The target is an SCP2 domain-containing protein from Brevibacillus.

Target sequence: MTVQETMAALADKINANPAGLEGLRAVFHFQLKDSGLFQITFSENAVSVVEGGPDEAACILEMSDSNFIKLVRGELNPTMAFMMGKLKVKGDLGLSLKLQSILQKYQ

Starting minibinder: SSEEIDRKLEEYLERFEIFLRALGKQPGLTLSQLRNRLRMAANELFKVLAREMRKAGKSEEEIAKAGRKVRKLAREVMKEIEEEARRQ

Predicted starting complex, target first:
Amino acid sequence: MTVQETMAALADKINANPAGLEGLRAVFHFQLKDSGLFQITFSENAVSVVEGGPDEAACILEMSDSNFIKLVRGELNPTMAFMMGKLKVKGDLGLSLKLQSILQKYQ
Amino acid sequence: SSEEIDRKLEEYLERFEIFLRALGKQPGLTLSQLRNRLRMAANELFKVLAREMRKAGKSEEEIAKAGRKVRKLAREVMKEIEEEARRQ
Repeated sequence: MTVQETMAALADKINANPAGLEGLRAVFHFQLKDSGLFQITFSENAVSVVEGGPDEAACILEMSDSNFIKLVRGELNPTMAFMMGKLKVKGDLGLSLKLQSILQKYQ
Repeated sequence: SSEEIDRKLEEYLERFEIFLRALGKQPGLTLSQLRNRLRMAANELFKVLAREMRKAGKSEEEIAKAGRKVRKLAREVMKEIEEEARRQ
């Protein structure tokens, strides 16, 4: 699957059953090596994905396209990816920890 | 390579400390819950390190020493968090 397909599928899963968000309200930027910048916005009971970064993000995640797909599929441990340098986090690292918890629910 | 994993060990410990300190700043955790999470994170990092070090040909003694460094760092960070909590 492509990055766009992976993001769309994730958003569809979350929006079909948003209880797993546990009220998260945050803006994330995903800087993907080949696919570029994407914004994911969590609004407590919904998620939206847009290309680019129209809003200010509290947390910026930088990774390869392949590692992003693995992360969403549960094939990459995000804590270990951070420690190994496969995942860079700028801004609120605590939000990245919350994101990891949420993604695990939708894998 | 053996030299490559030695350099990576230092990098992993640096990022691990950053991770632990960020975890300590998360709201809604008791000190007991935080201590457990730091311990769990240390155990997970050591599992990855041990696998990589064995693949690179490191001895079991070298691996055990790396494990002690990982756990010591987690305890030191937790001790600092606990001390700061007592000072308000």

All structures and outcomes here are computed rather than measured, with each effect judged by how a structure prediction model scores the interface.

Q: Binder Leu20, in helix 1, makes no steady contact with the target. What does Leu20→Met do?

A: The mutant ranks far higher and becomes the parent sequence, the design on which edits are made and against which they are compared. Met20 has no steady target contact either, so the contacts do not explain the gain.

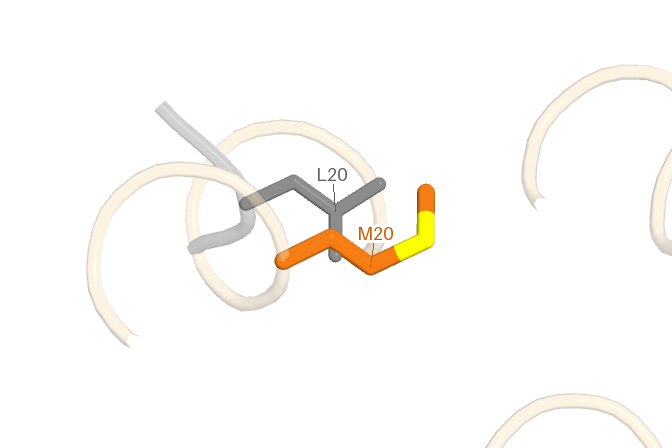
Leu20→Met, with the old side chain gray and the new one orange; target residues, blue in close-ups, are too distant to appear here. Here and below, any dashes link polar atoms that lie close in one sampled model; a bond that most other predictions lack is treated as absent in the text.

Q: Binder Gln26, in a loop, hydrogen-bonds to the backbone of target Gly94 and rests against Leu97. How does Gln26→Phe fare?

A: The modelled interface deteriorates sharply, and the edit is dropped. Phe26 lies against target Leu97 and Lys98, but the Gly94 bond disappears, as does one from binder Arg15 to the target's Met83 backbone. In this background, the added packing may not repay those losses.

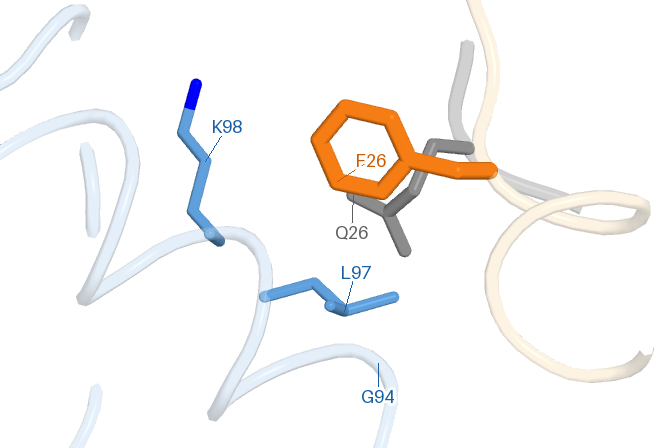
Gln26→Phe beside target Gly94, Leu97 and Lys98.

Q: What about Gln26→Phe/Ala41→Ile/Val48→Ile/Leu49→Val? In binder helix 2, Ala41 grazes target Thr79 and Met83, Val48 touches Met80 and Met84, and Leu49 has no steady partner.

A: This mutant ranks higher, and all four edits are kept. Phe26 again meets target Leu97 and Lys98, Ile41 reaches Thr79 and Met80, and Ile48 retains both methionines, although binder Ile18 loses contact with target Phe82. Fuller packing at position 41 may help, but no edit can be credited alone.

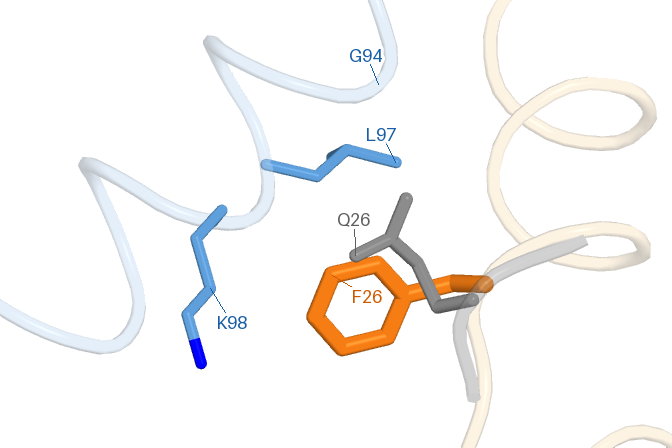
Gln26→Phe within the combined mutant, near target Gly94, Leu97 and Lys98.

Q: Binder Glu44 contacts target Met80, Glu52 brushes Met84, and Ile5 and Glu11 lack steady target contacts. What follows from Ile5→Met/Glu11→Leu/Glu44→Asp/Glu52→Gln?

A: The modelled interface improves, making this the parent sequence. The edited positions keep the same contacts, while binder Ile41 loses target Met80, so the contacts offer no clear reason.

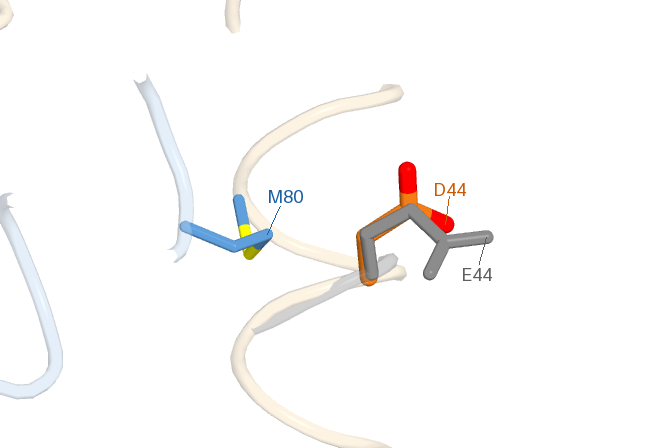
Glu44→Asp next to target Met80.

Q: Binder Arg15 contacts target Phe82 and Met83, Ile18 touches Phe82, and Leu23 grazes Leu97. Binder Phe19 sits among target Thr79, Phe82, Met83 and Leu97. How does Arg15→Tyr/Ile18→Trp/Phe19→Tyr/Leu23→Tyr rank?

A: Far lower, so it is discarded. The model cannot place the binder confidently. These bulky rings may crowd the interface, and Arg15's hydrogen bond may be lost.

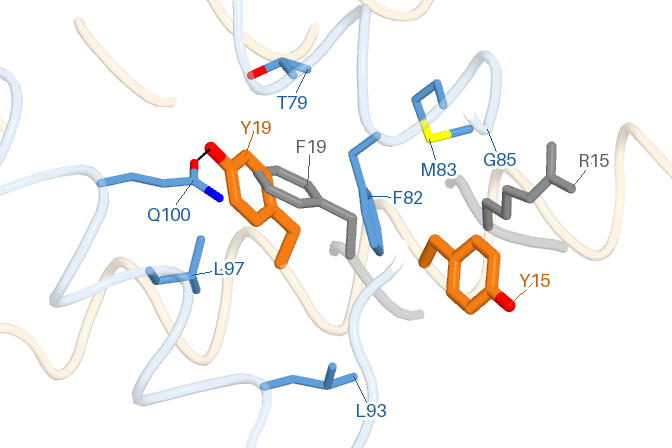
Phe19→Tyr and Arg15→Tyr, with target residues including Thr79, Phe82, Met83 and Leu97.

Q: Binder Leu23 only skims target Leu97. What is the effect of Leu23→Phe?

A: The edit is expected to hurt and is not kept. Phe23 does settle against target Leu97, so more contact is not necessarily better. The ring may fit its surroundings less well than leucine.

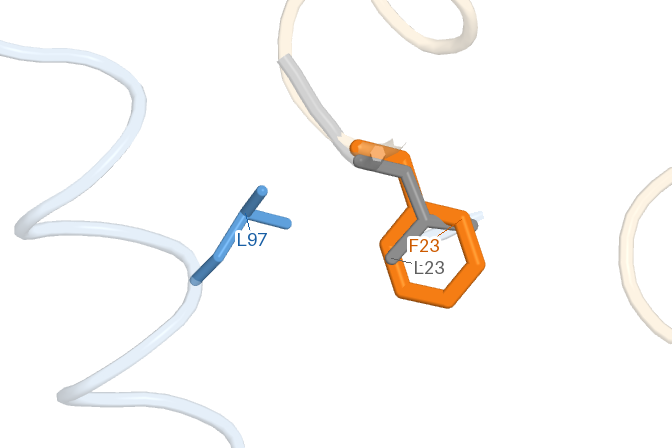
Leu23→Phe beside target Leu97.

Q: Binder Phe16 touches target Met83, Ile18 meets Phe82, Phe26 covers Leu97 and Lys98, and Asp44 contacts Met80. What happens with Phe16→Asn/Ile18→Asn/Phe26→Tyr/Asp44→Glu?

A: The modelled interaction gets much weaker, and the parent sequence stays. No reliable pose emerges. Polar asparagines are plausibly poor partners for the target's nonpolar Phe82 and Met83.

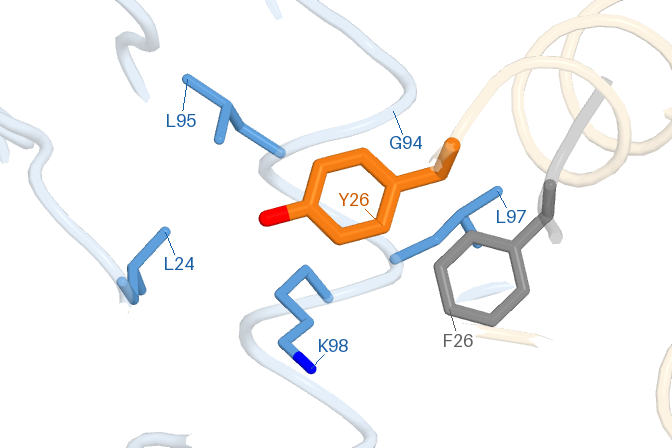
Phe26→Tyr, with target residues including Gly94, Leu97 and Lys98.

Q: How does Ile18→Pro/Ile41→Ala/Ile48→Gln/Arg86→Lys compare? Binder Ile18 contacts target Phe82, Ile41 touches Thr79, and Ile48 spans Met80 and Met84. Binder Arg86, in helix 3, has no steady partner.

A: It is far inferior by the score and is set aside, its placement uncertain. Proline may disrupt helix 1, while alanine and glutamine offer less nonpolar surface on helix 2.

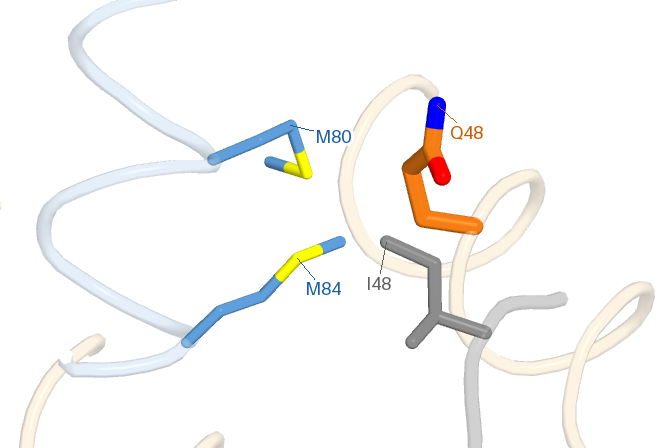
Ile48→Gln near target Met80 and Met84.

Q: Binder Ile18 and Phe19 share target Phe82, while Phe19, Phe26 and, marginally, Leu23 meet target Leu97. What does Ile18→Val/Phe19→Tyr/Leu23→Phe/Phe26→Leu do?

A: The mutant ranks lower and is dropped. Tyr19 keeps the old ring's contacts and adds a hydrogen bond to target Thr79, but Val18 only brushes Phe82 and Leu93, and Leu26 misses Lys98. Thinner packing may contribute, as may Phe23, which meets target Leu97 but was unfavorable alone.

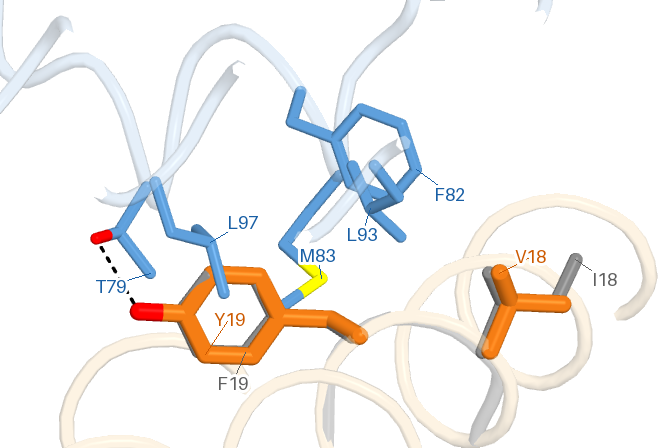
Phe19→Tyr and Ile18→Val among target Thr79, Phe82, Met83, Leu93 and Leu97.

Q: Binder Arg15, Ile18 and Phe19 all contact target Phe82, and Ala22 rests on Leu93. How does Arg15→Glu/Ile18→Pro/Phe19→Leu/Ala22→Ile fare?

A: The modelled interface deteriorates greatly, and nothing is kept. With no dependable pose to inspect, a proline within the helix and the loss of the Phe19 ring are only likely causes.

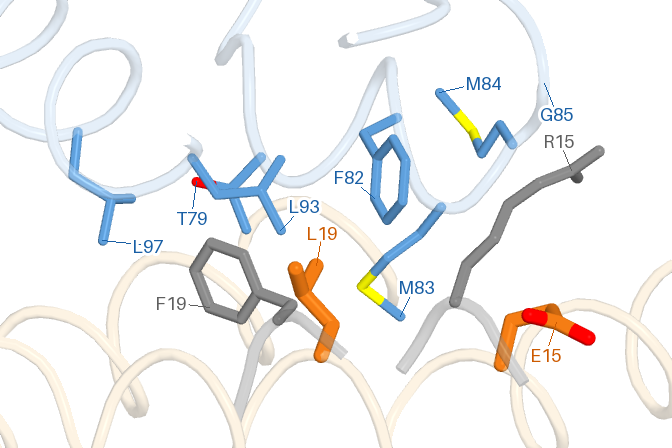
Phe19→Leu and Arg15→Glu, with target residues including Phe82, Met83 and Leu93.

Q: Binder Ile48 lies against target Met80 and Met84. What comes of the reversion Ile48→Val?

A: The ranking is essentially unchanged, and Ile48 stays. Valine touches the same methionines, suggesting that either branched nonpolar side chain serves here.

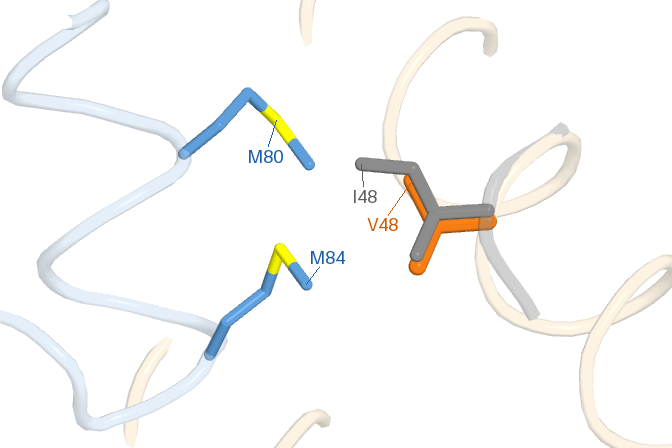
Ile48→Val beside target Met80 and Met84.

Q: Binder Arg15 and Phe19 share target Phe82 and Met83, Ile41 meets Thr79, and Ile48 touches Met80 and Met84. Where does Arg15→Ala/Phe19→Leu/Ile41→Met/Ile48→Asp rank?

A: Far below the parent sequence, which is retained. The binding mode is uncertain. Alanine cannot make arginine's side-chain hydrogen bond, and a charged aspartate is probably costly against methionines.

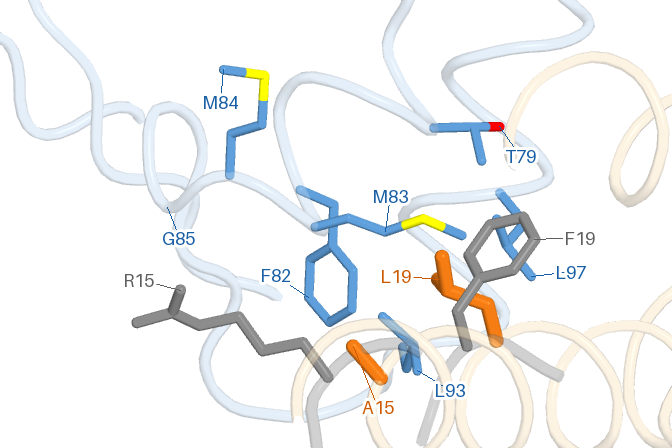
Phe19→Leu and Arg15→Ala, with target residues including Thr79, Phe82 and Met83.

Q: Binder Phe16, Phe19 and Leu45 gather around target Met83, with Ile48 on Met80 and Met84. What results from Phe16→Leu/Phe19→Met/Leu45→Gln/Ile48→Leu?

A: These edits are expected to hurt badly and are discarded. The model finds no convincing placement. Removing two rings and adding a polar glutamine may spoil the nonpolar surroundings of target Met83.

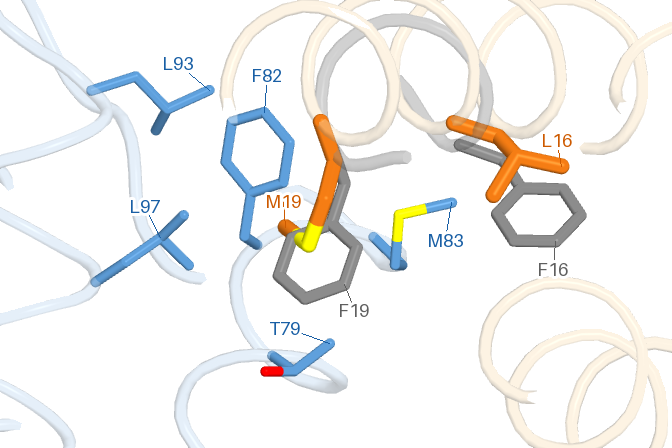
Phe19→Met and Phe16→Leu, with target residues including Phe82, Met83 and Leu97.

Q: Binder Arg15, Phe19 and Leu45 contact target Met83, and Leu23 lightly touches Leu97. What about Arg15→His/Phe19→Asn/Leu23→Trp/Leu45→Ile?

A: The modelled interaction becomes far weaker, leaving the parent sequence in place. No pose is trustworthy, though a small, polar Asn19 seems unlikely to replace phenylalanine's broad packing.

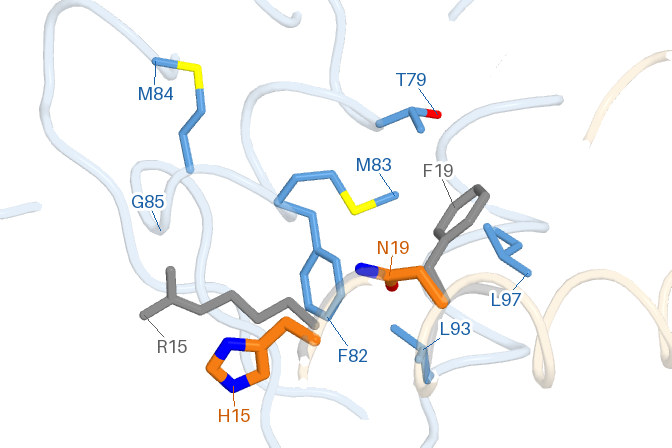
Phe19→Asn and Arg15→His laid onto the parent sequence's pose, near target residues including Phe82 and Met83.

Q: Binder Lys65, in helix 3, has no lasting target contact. What does the charge reversal Lys65→Glu do?

A: The mutant ranks about the same and is not adopted. Glu65 also lacks a steady partner, which probably explains why its charge matters little.

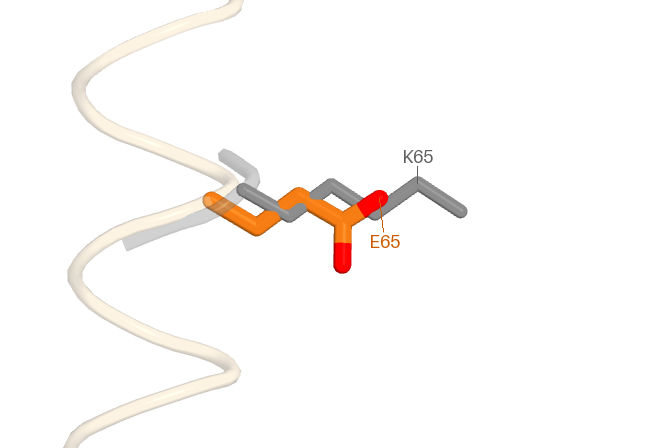
Lys65→Glu, with no target residue near enough to draw.

Q: Binder Tyr12 touches target Met83 and Met84, Ile18 meets Phe82, Phe26 covers Leu97 and Lys98, and Ile41 contacts Thr79. How does Tyr12→His/Ile18→Val/Phe26→Trp/Ile41→Val compare?

A: By the score it is far inferior, so it is dropped. His12 keeps target Met84 but trades packing against Met83 for a hydrogen bond to its backbone. The other edited positions keep their partners, so the contacts hardly explain so large a fall.

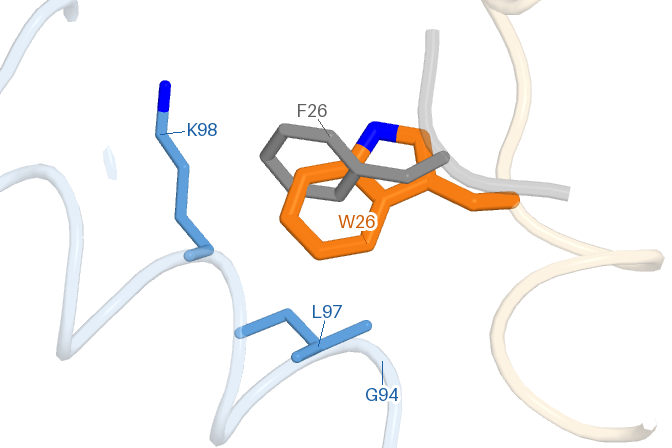
Phe26→Trp beside target Gly94, Leu97 and Lys98.

Q: Binder Tyr12, Phe16 and Phe19 all lie against target Met83, while Leu23 skims Leu97. What happens with Tyr12→His/Phe16→Trp/Phe19→Tyr/Leu23→Asn?

A: The mutant ranks far lower and is not kept. Its pose is unresolved. Reshaping three rings together may disturb the fit around target Met83.

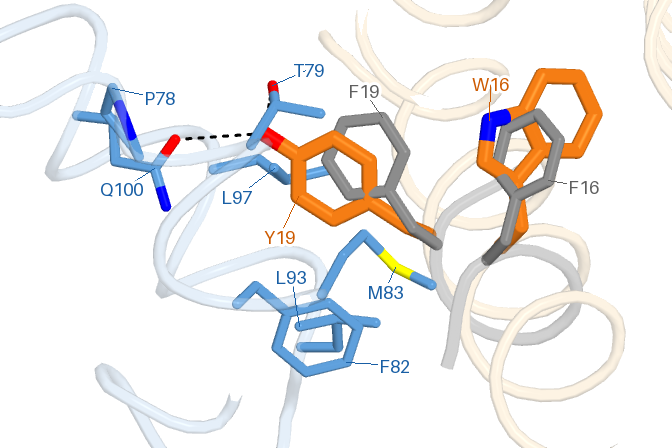
Phe19→Tyr and Phe16→Trp, with target residues including Thr79, Phe82, Met83 and Leu97.

The best design carries Ile5→Met/Glu11→Leu/Leu20→Met/Gln26→Phe/Ala41→Ile/Glu44→Asp/Val48→Ile/Leu49→Val/Glu52→Gln. It ranks far above the start, and its interface is confidently predicted.

Final sequence: SSEEMDRKLELYLERFEIFMRALGKFPGLTLSQLRNRLRMIANDLFKIVARQMRKAGKSEEEIAKAGRKVRKLAREVMKEIEEEARRQ

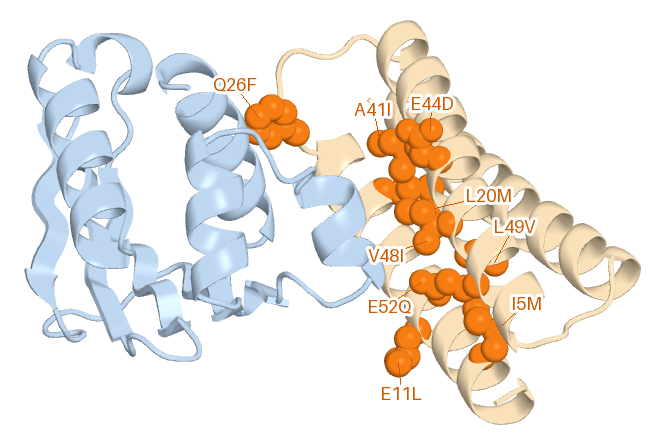
The final complex, with the target pale blue, the binder pale orange and side chains that differ from the start as orange spheres.

The predictions favor a largely nonpolar binder face over target Thr79, Met80, Phe82, Met83, Met84, Leu93 and Leu97. Binder helix 1 supplies most of it: aromatic Tyr12, Phe16 and Phe19 around target Met83, Ile18 on Phe82, small Ala22 on Leu93, and Arg15 donating a hydrogen bond to the Met83 backbone. Helix 2 adds aliphatic Ile41, Leu45 and either isoleucine or valine at 48, with Asp44 beside target Met80. Binder Met20 is strongly favored despite lacking steady target contact, whereas Phe26, over target Leu97 and Lys98, was gained only alongside helix 2 edits.

The predictions disfavor phenylalanine at binder position 23. Less certainly, because these edits came in groups, they also argue against proline in helix 1, polar replacements for nonpolar contact residues, and changes to Arg15 or the aromatic cluster.